# Reading a Nanobody Interface, One Substitution at a Time

## The target and the site

The target is a phosphatidylethanolamine-binding protein, possibly one domain of it.

Target sequence: MPLTLSSPAFHHNEEIPQKYTCEGTEVSPPLDVSNPPEGTKSFALIVDDPDAPDPKAPKMTWIHWVFYNLPVNVSTIPEKSAAAPAGSLPGLNSWKKIGYGGPCPPIGQHRYFHKLYALDILLPDLKNPGKEKLLDAMKGHILEEATLIGLYQKRKH

The binder is a nanobody, a single antibody domain that meets its target mainly through three loops, CDR1 to CDR3.

Starting binder sequence: QVQLQESGGGLVQAGGSLRLSCAASGNTSNIYEMGWYRQAPGKERELVASITSDGSTDYADSVKGRFTISRDNAKNTVYLQMNSLKPEDTAVYYCAADLEVYAEDGDFPAEYRRYWGQGTQVTVSS

Computed backbone of the complex, before any changes:
């Protein structure tokens, strides 16, 4: 069975509930990890949106959440995990803050890629890395990756 | 950093009127849109009305014809005039402001950042 990332709050390619977005309380969504490959020592997560500012004319990827060194024995990441789930270390999002930032897309419906990486090492403290620094540190250590896509468009006014 | 201060909530009889105010302070230059949301006990927070910096408005169907949003750009303040109030309008009303966020070298808004007020209670008695 492949490494799988899922959520009890939304299915793959389905809408993220308002609770987890800028239009609600903006807490992090709950996530479940299953089938980690043999040799996994830790997990990392990067949540990003390649559709900024407009899915019909995307210009950049906006980073919503970064964390790493999630313990291998964790199968459930609860909602409202603040900067990072217990036992893990946080990184920087594109608002230049640690922790989760909820979907708040300017135009249209965006895709929010929750990318989970199973790593064969435990990384040193990278001191609030951004996506690129974390990817560089993971180079050569990724055993498997899994993706959960949530969708969101700001409610019609 | 933006702070939102709401005022004007209270208790009113059905058929009555209230006017809510929300003043924004801090770094307000990038505010694109301001609006009012409401949340009744046990329900999700829902949009009531919003207004963009260029004056475009939007209303929930349940309040059209009864509520009017307006904006004073010089004061960075939005108002919600609520007329013909019904018991179903009872909720905590929250002001929200969406600020444009630009990428470091970008000249386009890549994302929004939303700020919320603390909320003001509106109670409509029958």
């Amino acid at each position: 069975m492949p490494l799988t990332l899922s959520s009890p709050a939304f299915h793959h390619n389905e809408e993220i509930p308002q609770k987890y977005t800028c239009e609600g309380t903006e807490v992090s969504p709950p996530l479940d990890v299953s089938n980690p490959p043999e040799g996994t020592k830790s997990f990392a997560l990067i949540v990003d949106d390649p559709d900024a500012p407009d899915p019909k004319a995307p210009k950049m990827t906006w980073i919503h959440w970064v964390f790493y060194n999630l313990p291998v024995n964790v199968s459930t990441i609860p909602e409202k995990s603040a900067a990072a789930p217990a036992g893990s270390l946080p990184g920087l999002n594109s608002w230049k803050k640690i922790g989760y930032g909820g979907p708040c897309p300017p135009i249209g419906q965006h895709r929010y890629f929750h990318k989970l990486y199973a790593l064969d090492i435990l990384l040193p403290d990278l001191k609030n890395p951004g996506k690129e620094k974390l990817l560089d540190a993971m180079k050569g250590h990724i055993l498997e990756e899994a993706t959960l896509i949530g969708l969101y468009q700001k409610r019609k006014h | 950093q933006v702070q939102l201060q709401e005022s004007g909530g209270g208790l009113v009889q059905a058929g009555g009127s209230l006017r809510l105010s929300c003043a924004a302070s801090g770094n307000t230059s990038n505010i694109y849109e301001m609006g009012w949301y409401r949340q009744a006990p046990g329900k999700e927070r829902e949009l009531v009305a919003s207004i963009t910096s260029d004056g475009s408005t939007d209303y929930a169907d349940s309040v059209k014809g009864r509520f009017t949003i307006s904006r004073d750009n010089a004061k960075n303040t939005v108002y919600l005039q609520m007329n013909s109030l019904k018991p179903e309008d009872t909720a905590v009303y929250y002001c929200a402001a969406d600020l444009e966020v630009y990428a470091e070298d970008g000249d386009f808004p890549a994302e929004y950042r939303r700020y919320w007020g603390q909320g003001t209670q509106v109670t409509v008695s029958s």

Residues are numbered sequentially along each chain. No laboratory measurement enters here: structures and binding effects alike are computational predictions.

The target site mixes chemistries. W62, H64 and W95 offer aromatic surface, with C104, P105 and P106 alongside. D49 brings negative charge, K154 positive charge, and H157 lies near the end of the chain. In the starting model, the binder's CDR3 covers most of this surface, while CDR1 and CDR2 reach toward K154 and H157.

Each question compares a variant with the current lead, which at first is the starting design.

## CDR3 position 111, facing W62 and C104

Q: The variant is Y59R + E111W. In CDR2, Y59 only grazes the target's H157. In CDR3, E111 lies against W62, W95 and C104, hydrogen-bonds to the backbone of C104, and sits near D49, which is also negative. Is this variant affinity-enhancing, affinity-reducing or neutral toward the target?

A: Affinity-reducing, by a large predicted margin. The model settles on no reliable placement for either new side chain, so there are no new contacts to interpret. Tryptophan is much bulkier than glutamate and may fit poorly here, but Y59R could share the blame. The starting design remains the current lead.

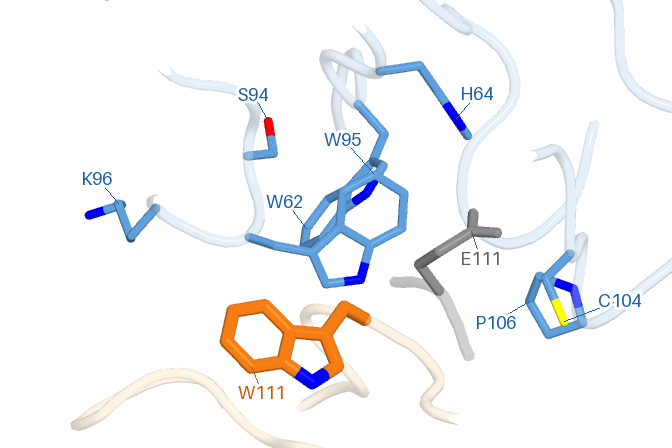
Close-up of E111W, with the old side chain in gray, the new one in orange and target residues including W62, W95 and C104 in blue. Only one of the repeated predictions is pictured each time, with dashes for its possible hydrogen bonds; only those that persist from model to model count as bonds in the text.

Q: The variant is P109M + E111Y. In CDR3, P109 makes only slight contact with the target's P53 and P106, and E111 has the contacts just described. Relative to the current lead, would this pair be expected to raise or lower binding?

A: Raise it, most likely. Y111 is modelled hydrogen-bonding to the target's D49, H64 and Y112 while lying against A52, W62, H64, W95, C104, P105 and P106. M109 now rests on P106. A plausible reason is that tyrosine removes a negative charge from beside D49 and supplies both an aromatic ring and a polar hydroxyl. The substitutions came together, so their shares are unknown. This variant becomes the current lead.

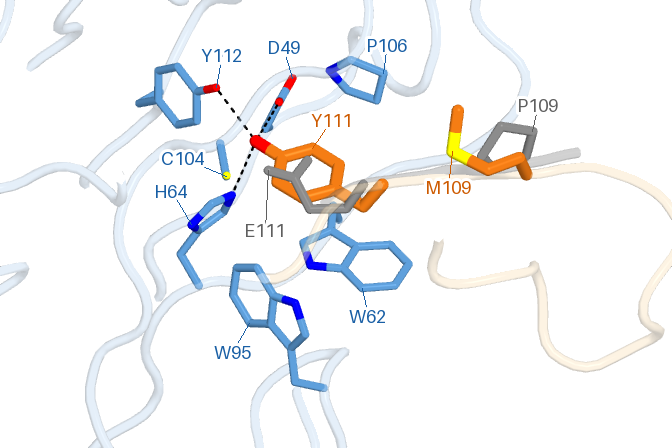
Close-up of E111Y and P109M, with target residues including D49, W62, H64, P106 and Y112.

## Along CDR3, from M60 to C22

Q: The variant is V101L + R114K. V101 rests on the target's W62. R114 lies against C22, with its positive charge near that of K154. Does this pair make the binder stickier to the target?

A: No, less sticky, according to the prediction. Yet L101 still covers W62, and K114 keeps both the C22 contact and the proximity to K154. Elsewhere, F108 gains P53 while A110 loses M60. Such small shifts don't clearly explain the drop. The current lead stays.

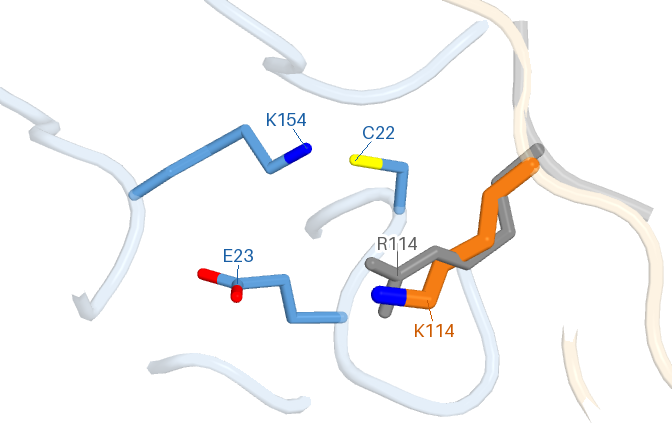
Close-up of R114K, with target residues C22, E23 and K154.

Q: The variant is D98W + A103V + E104W. D98 forms a salt bridge with the target's K154. A103 and E104 make only slight contact, with M60 and K96 respectively. Is binding preserved?

A: No, it's predicted to be greatly reduced. None of the three new side chains has a dependable modelled position. D98W removes the negative charge that paired with K154, which may matter, but the two added bulky or branched side chains cloud the picture. The current lead is unchanged.

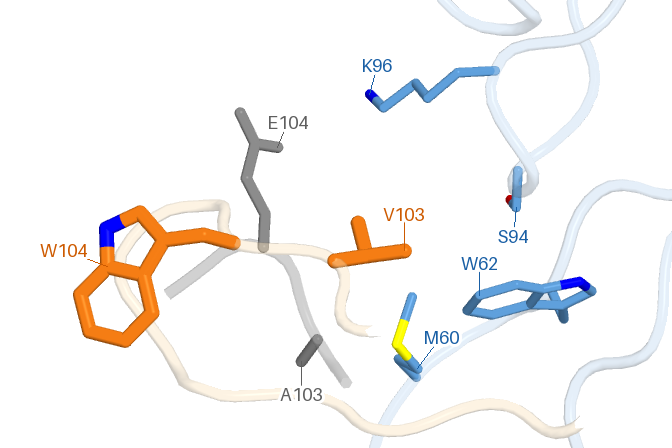
Close-up of E104W and A103V laid onto the earlier design's pose, with target residues M60, W62, S94 and K96.

Q: The variant is M109P + R114K. M109 rests on the target's P106, while R114 touches C22 and sits near K154. How would this pair be classified: affinity-enhancing, affinity-reducing or neutral?

A: Affinity-reducing, by prediction. P109 gives up P106 for a faint touch on P53, and K114 repeats R114's contacts. V101 gains W95 and A103 gains M60, but F108 loses M60. Less side-chain cover over P106 could contribute, though the test cannot separate that from R114K. The current lead holds.

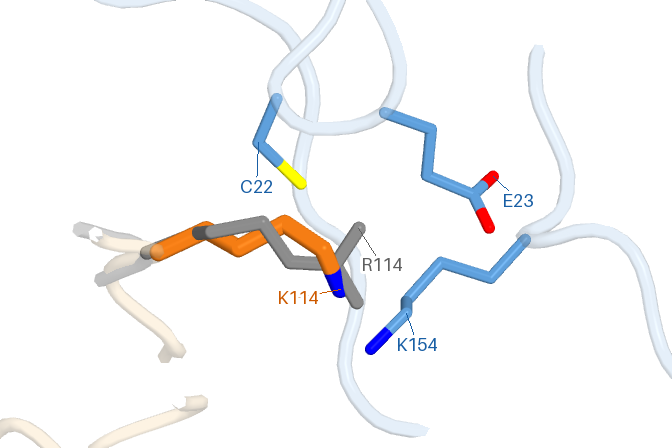
Close-up of R114K as tested with M109P, with target residues C22, E23 and K154.

Q: The variant is A103F + Y111I. A103 barely reaches the target's M60. Y111 hydrogen-bonds to D49, H64 and the target's Y112 and covers the surface from A52 to P106. Would the pair be expected to raise or lower binding?

A: Lower it, most likely, and by a lot. The model places neither F103 nor I111 reliably. Isoleucine has no aromatic ring or hydroxyl, so it cannot replace tyrosine's hydrogen bonds; the larger F103 may also interfere. The current lead stays in place.

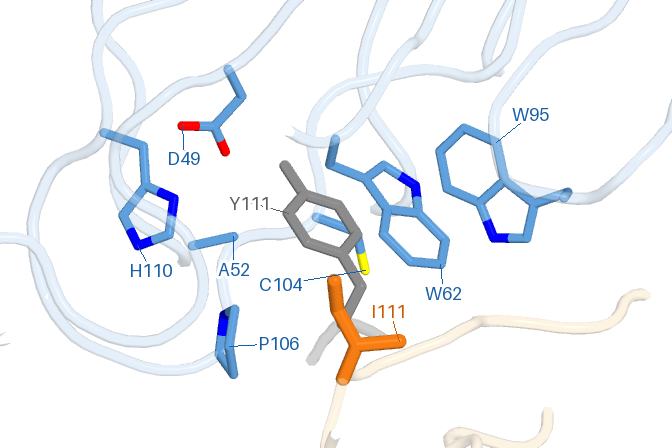
Close-up of Y111I, with target residues including D49, W62, W95, C104 and H110.

## The end of CDR3, beside W95 and C104

Q: The variant is S53R + R113K. In CDR2, S53 has no steady contact with the target. In CDR3, R113 forms a salt bridge with the target's E26 and lies against W95. Does this pair make the binder stickier?

A: Yes, stickier, by prediction. R53 still has no steady contact, and K113 keeps W95 but not the salt bridge. Nearby, R114 gains a hydrogen bond to the backbone of C22, while W116 loses one to the same place. These contacts do not account for the gain, and neither substitution can be credited alone. Both are carried into the new current lead.

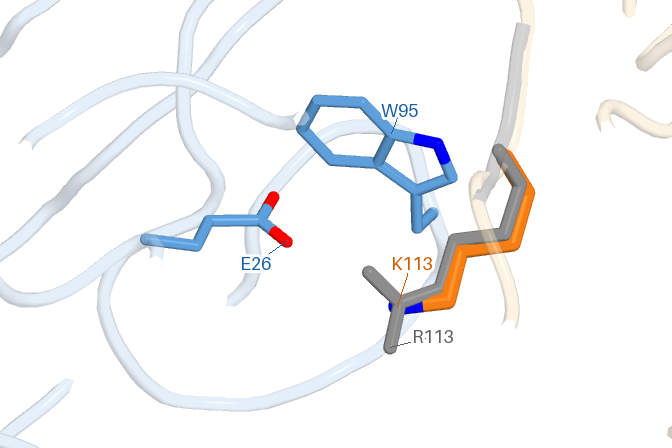
Close-up of R113K, with target residues E26 and W95.

Q: The variant is E100A + M109P + Y112T. E100 has no steady target contact, and M109 rests on P106. The binder's Y112 lies against C104 and P106, and its backbone hydrogen-bonds to W95. Is binding to the target preserved?

A: Preserved and improved, according to the prediction. T112 keeps the backbone bond to W95 and the contact with C104, and its side chain adds a hydrogen bond to the backbone of C104. P109 only brushes P53, A100 touches nothing steadily, and Y32 in CDR1 gains a hydrogen bond to K154. Threonine's small, polar side chain may suit the spot by C104, but three changes arrived together. This variant is the new current lead.

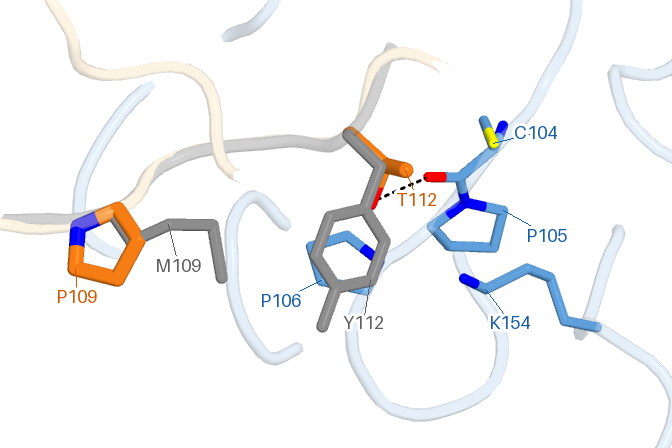
Close-up of Y112T and M109P, with target residues C104, P105, P106 and K154.

## D98 and the positive charge of K154

Q: The variant is D98S + Y111R. D98 holds its salt bridge with the target's K154, and Y111 holds its hydrogen bonds and broad aromatic cover. Is the variant affinity-enhancing, affinity-reducing or neutral?

A: Affinity-reducing, with a large predicted loss. Neither S98 nor R111 gets a trustworthy position in the model. Serine carries no charge to pair with K154, and arginine has no aromatic ring to replace tyrosine's. Either loss could matter. The current lead remains.

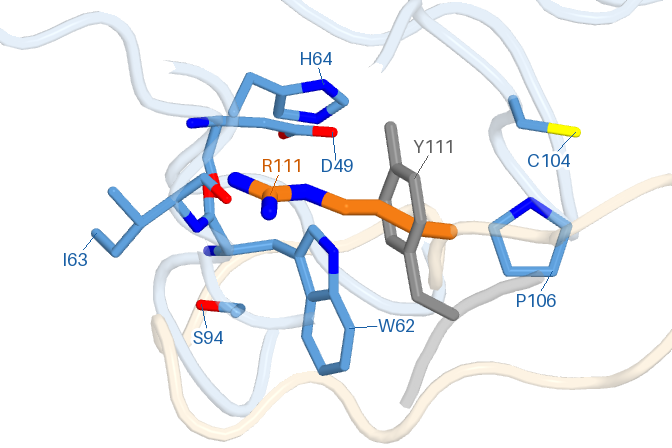
Close-up of Y111R laid onto the earlier design's pose, with target residues including D49, W62, H64 and C104.

Q: The variant is D98G + T112Y. D98 pairs with K154. T112 lies against C104 and hydrogen-bonds to its backbone, while its own backbone bonds to W95. Relative to the current lead, would binding go up or down?

A: Down, most likely, and far down. G98 has no steady target contact. Y112 keeps the backbone bond to W95 and the contact with C104, and regains P106, but loses the side-chain bond to C104. Glycine offers no charge for K154, a likely contributor, though T112Y changes the interface too. The current lead is kept.

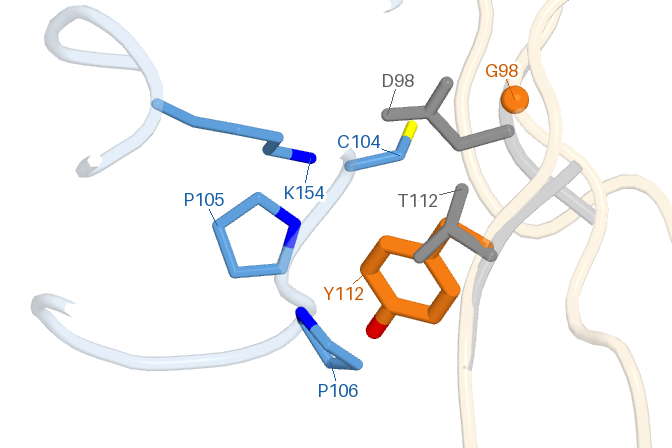
Close-up of T112Y and D98G, with target residues C104, P105, P106 and K154.

Q: The variant is Y32K + D98N. Both old side chains engage the target's K154: Y32 by a hydrogen bond, D98 by a salt bridge. Does the change make the binder stickier?

A: No, less sticky, by prediction. K32 finds no steady contact, and N98 only grazes K154. The likely reason is charge: asparagine is neutral, and lysine adds a positive charge in a region that already has one. The two effects cannot be separated. The current lead stands.

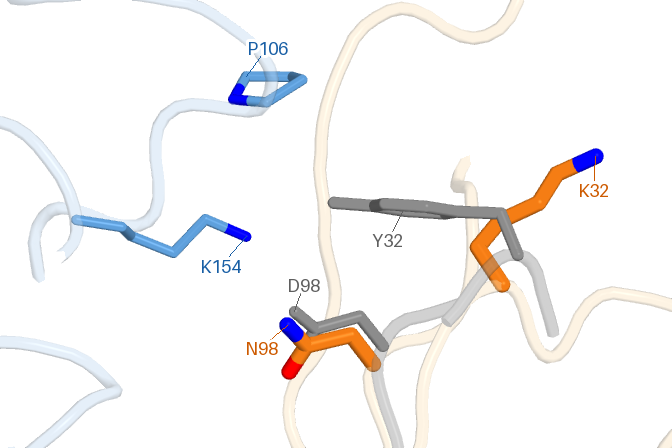
Close-up of Y32K and D98N, with target residues P106 and K154.

Q: The variant is D98S + Y111P. The old residues are again the partner of K154 and the tyrosine spanning D49, H64, W62 and C104. Is binding preserved?

A: No, it's predicted to be much reduced. Neither replacement is placed with any certainty. Proline lacks tyrosine's ring and hydroxyl, and serine lacks aspartate's charge, so both changes remove useful chemistry. The current lead does not change.

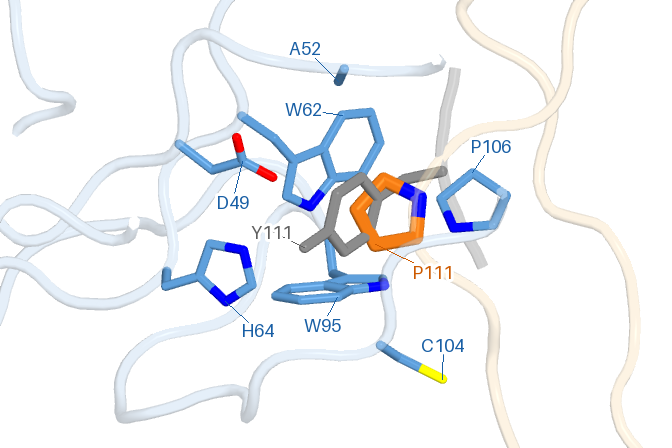
Close-up of Y111P, with target residues including D49, W62, H64, W95 and C104.

## CDR2 near H157, with CDR3 across the site

Q: The variant is D58S + Y111L. In CDR2, D58 lies against the target's H157 and hydrogen-bonds to its backbone. Y111 keeps its usual wide set of contacts. Classify the variant: enhancing, reducing or neutral?

A: Affinity-reducing, strongly so by prediction. S58 barely meets K156 and H157. L111 still covers W62, W95 and C104, but has none of tyrosine's hydrogen bonds. Greasy contact alone seems not to be enough at 111, although D58S may add to the loss. The current lead is retained.

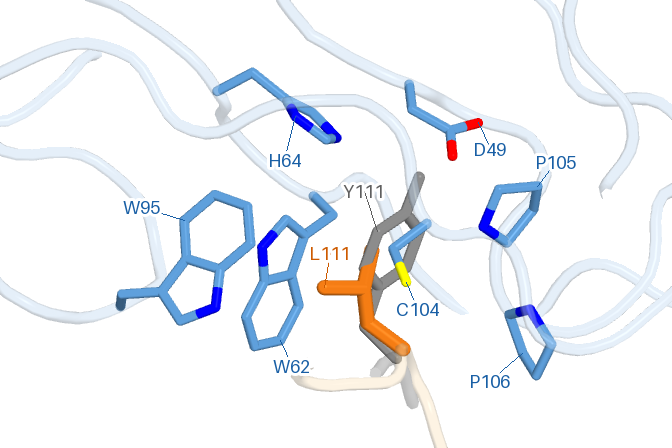
Close-up of Y111L, with target residues including D49, W62, H64, W95 and C104.

Q: The variant is D58G + V101I. D58 has the H157 contacts just described, and V101 rests on W62. Would this pair be expected to raise or lower binding?

A: Neither; predicted binding stays about the same. G58 only brushes H157, while I101 still covers W62. Isoleucine is greasy like valine, which fits the preserved contact. The D58 contacts may matter little, or V101I may offset their loss. With no gain, the current lead carries on.

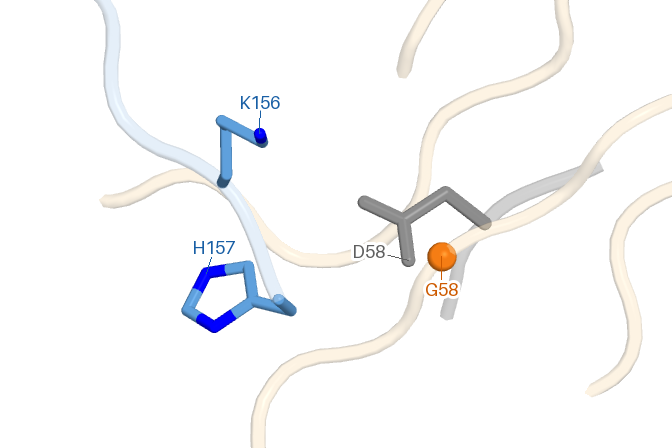
Close-up of D58G, with target residues K156 and H157.

Q: The variant is Y111N + T112M. Y111 bonds to D49, H64 and the target's Y112 and covers the aromatic surface; T112 engages W95 and C104. Does this pair make the binder stickier?

A: No, far less sticky in the prediction. N111 touches only W62. M112 lies against C104 and P106 without T112's hydrogen bonds, and Y32 loses K154. Asparagine is polar but has no aromatic ring, so it offers less cover; T112M may contribute as well. The current lead is untouched.

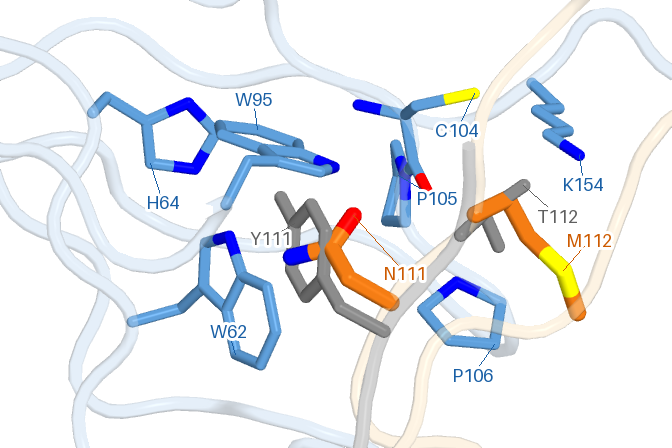
Close-up of Y111N and T112M, with target residues including W62, H64, W95, C104 and K154.

Q: The variant is D58R + Y111S. D58 meets H157, and Y111 spans the centre of the site. Is binding to the target preserved?

A: No, it's expected to fall sharply. R58 finds new partners, the backbone of R155 and the side of K156, but S111 touches only W62. Y32 also trades K154 for P106. Serine keeps a hydroxyl but has no ring, a probable part of the loss, with D58R as a possible partner in it. The current lead stays as it was.

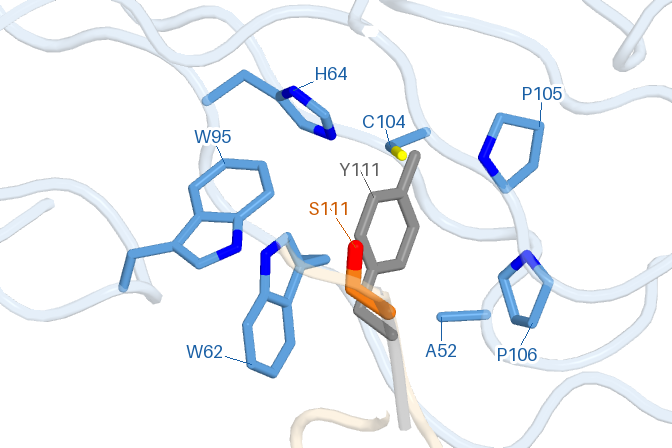
Close-up of Y111S, with target residues including W62, H64, W95 and C104.

Q: The variant is Y59F + V101Q. Y59 barely touches H157, and V101 rests on W62. Is it affinity-enhancing, affinity-reducing or neutral?

A: Affinity-reducing, by prediction. F59 touches H157 as lightly as before, and Q101 reaches both W62 and W95. The added contact doesn't explain a loss; a polar side chain may simply suit this aromatic surface less well than valine, or Y59F may be at fault. The current lead is not replaced.

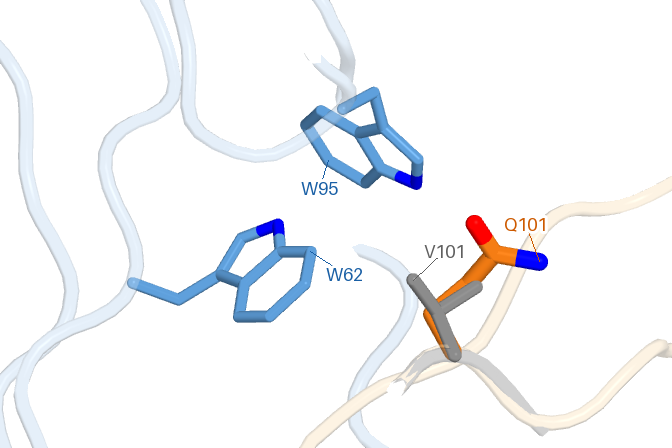
Close-up of V101Q, with target residues W62 and W95.

## The whole interface

The overall best is the variant that introduced E100A + M109P + Y112T. Relative to the start, it carries S53R, E100A, E111Y, Y112T and R113K, with P109 back to its original proline. Its predicted binding is far better than the starting design's.

Final binder sequence: QVQLQESGGGLVQAGGSLRLSCAASGNTSNIYEMGWYRQAPGKERELVASITRDGSTDYADSVKGRFTISRDNAKNTVYLQMNSLKPEDTAVYYCAADLAVYAEDGDFPAYTKRYWGQGTQVTVSS

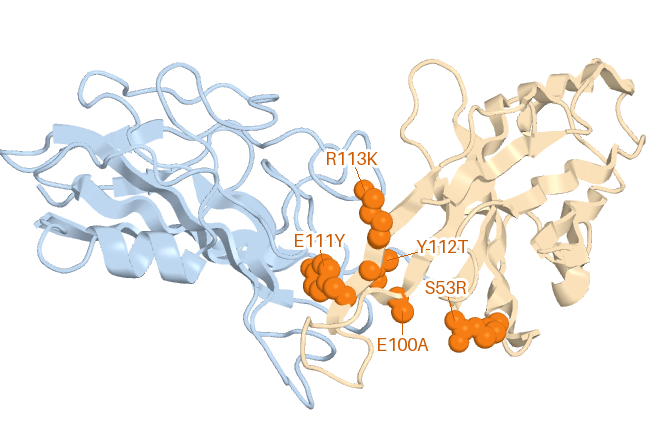
The whole final complex, with the target in pale blue, the binder in pale orange and the side chains that differ from the start as orange spheres.

## What this target wants from a binder

The predictions favor a tyrosine at 111, where an aromatic ring and a hydroxyl serve W62, W95, H64 and D49 together. Tryptophan, isoleucine, leucine, arginine, proline, asparagine and serine all fared far worse there, though always alongside another substitution.

At 98, they favor a negative charge facing K154. Every replacement tried lost ground, again in combination. Near K154, Y32 is also worth keeping, with less certainty.

At 112, a small polar side chain beside C104 looks suitable: threonine appeared in an improved variant, while tyrosine and methionine appeared in poor ones. At 101, a greasy side chain over W62 is the safer choice. Isoleucine was tolerated, while leucine and glutamine came with losses that cannot be pinned on them. Large or branched replacements for A103 also look risky.

Some positions remain open. D58 touches H157, yet one variant without its side chain held level. R114K appeared in two weaker variants, despite keeping its contacts. S53R and R113K accompanied a gain that the contacts leave unexplained.

The broad advice is to match charge at K154, combine aromatic cover with hydrogen bonding at the centre, and avoid trading either for bulk or grease alone.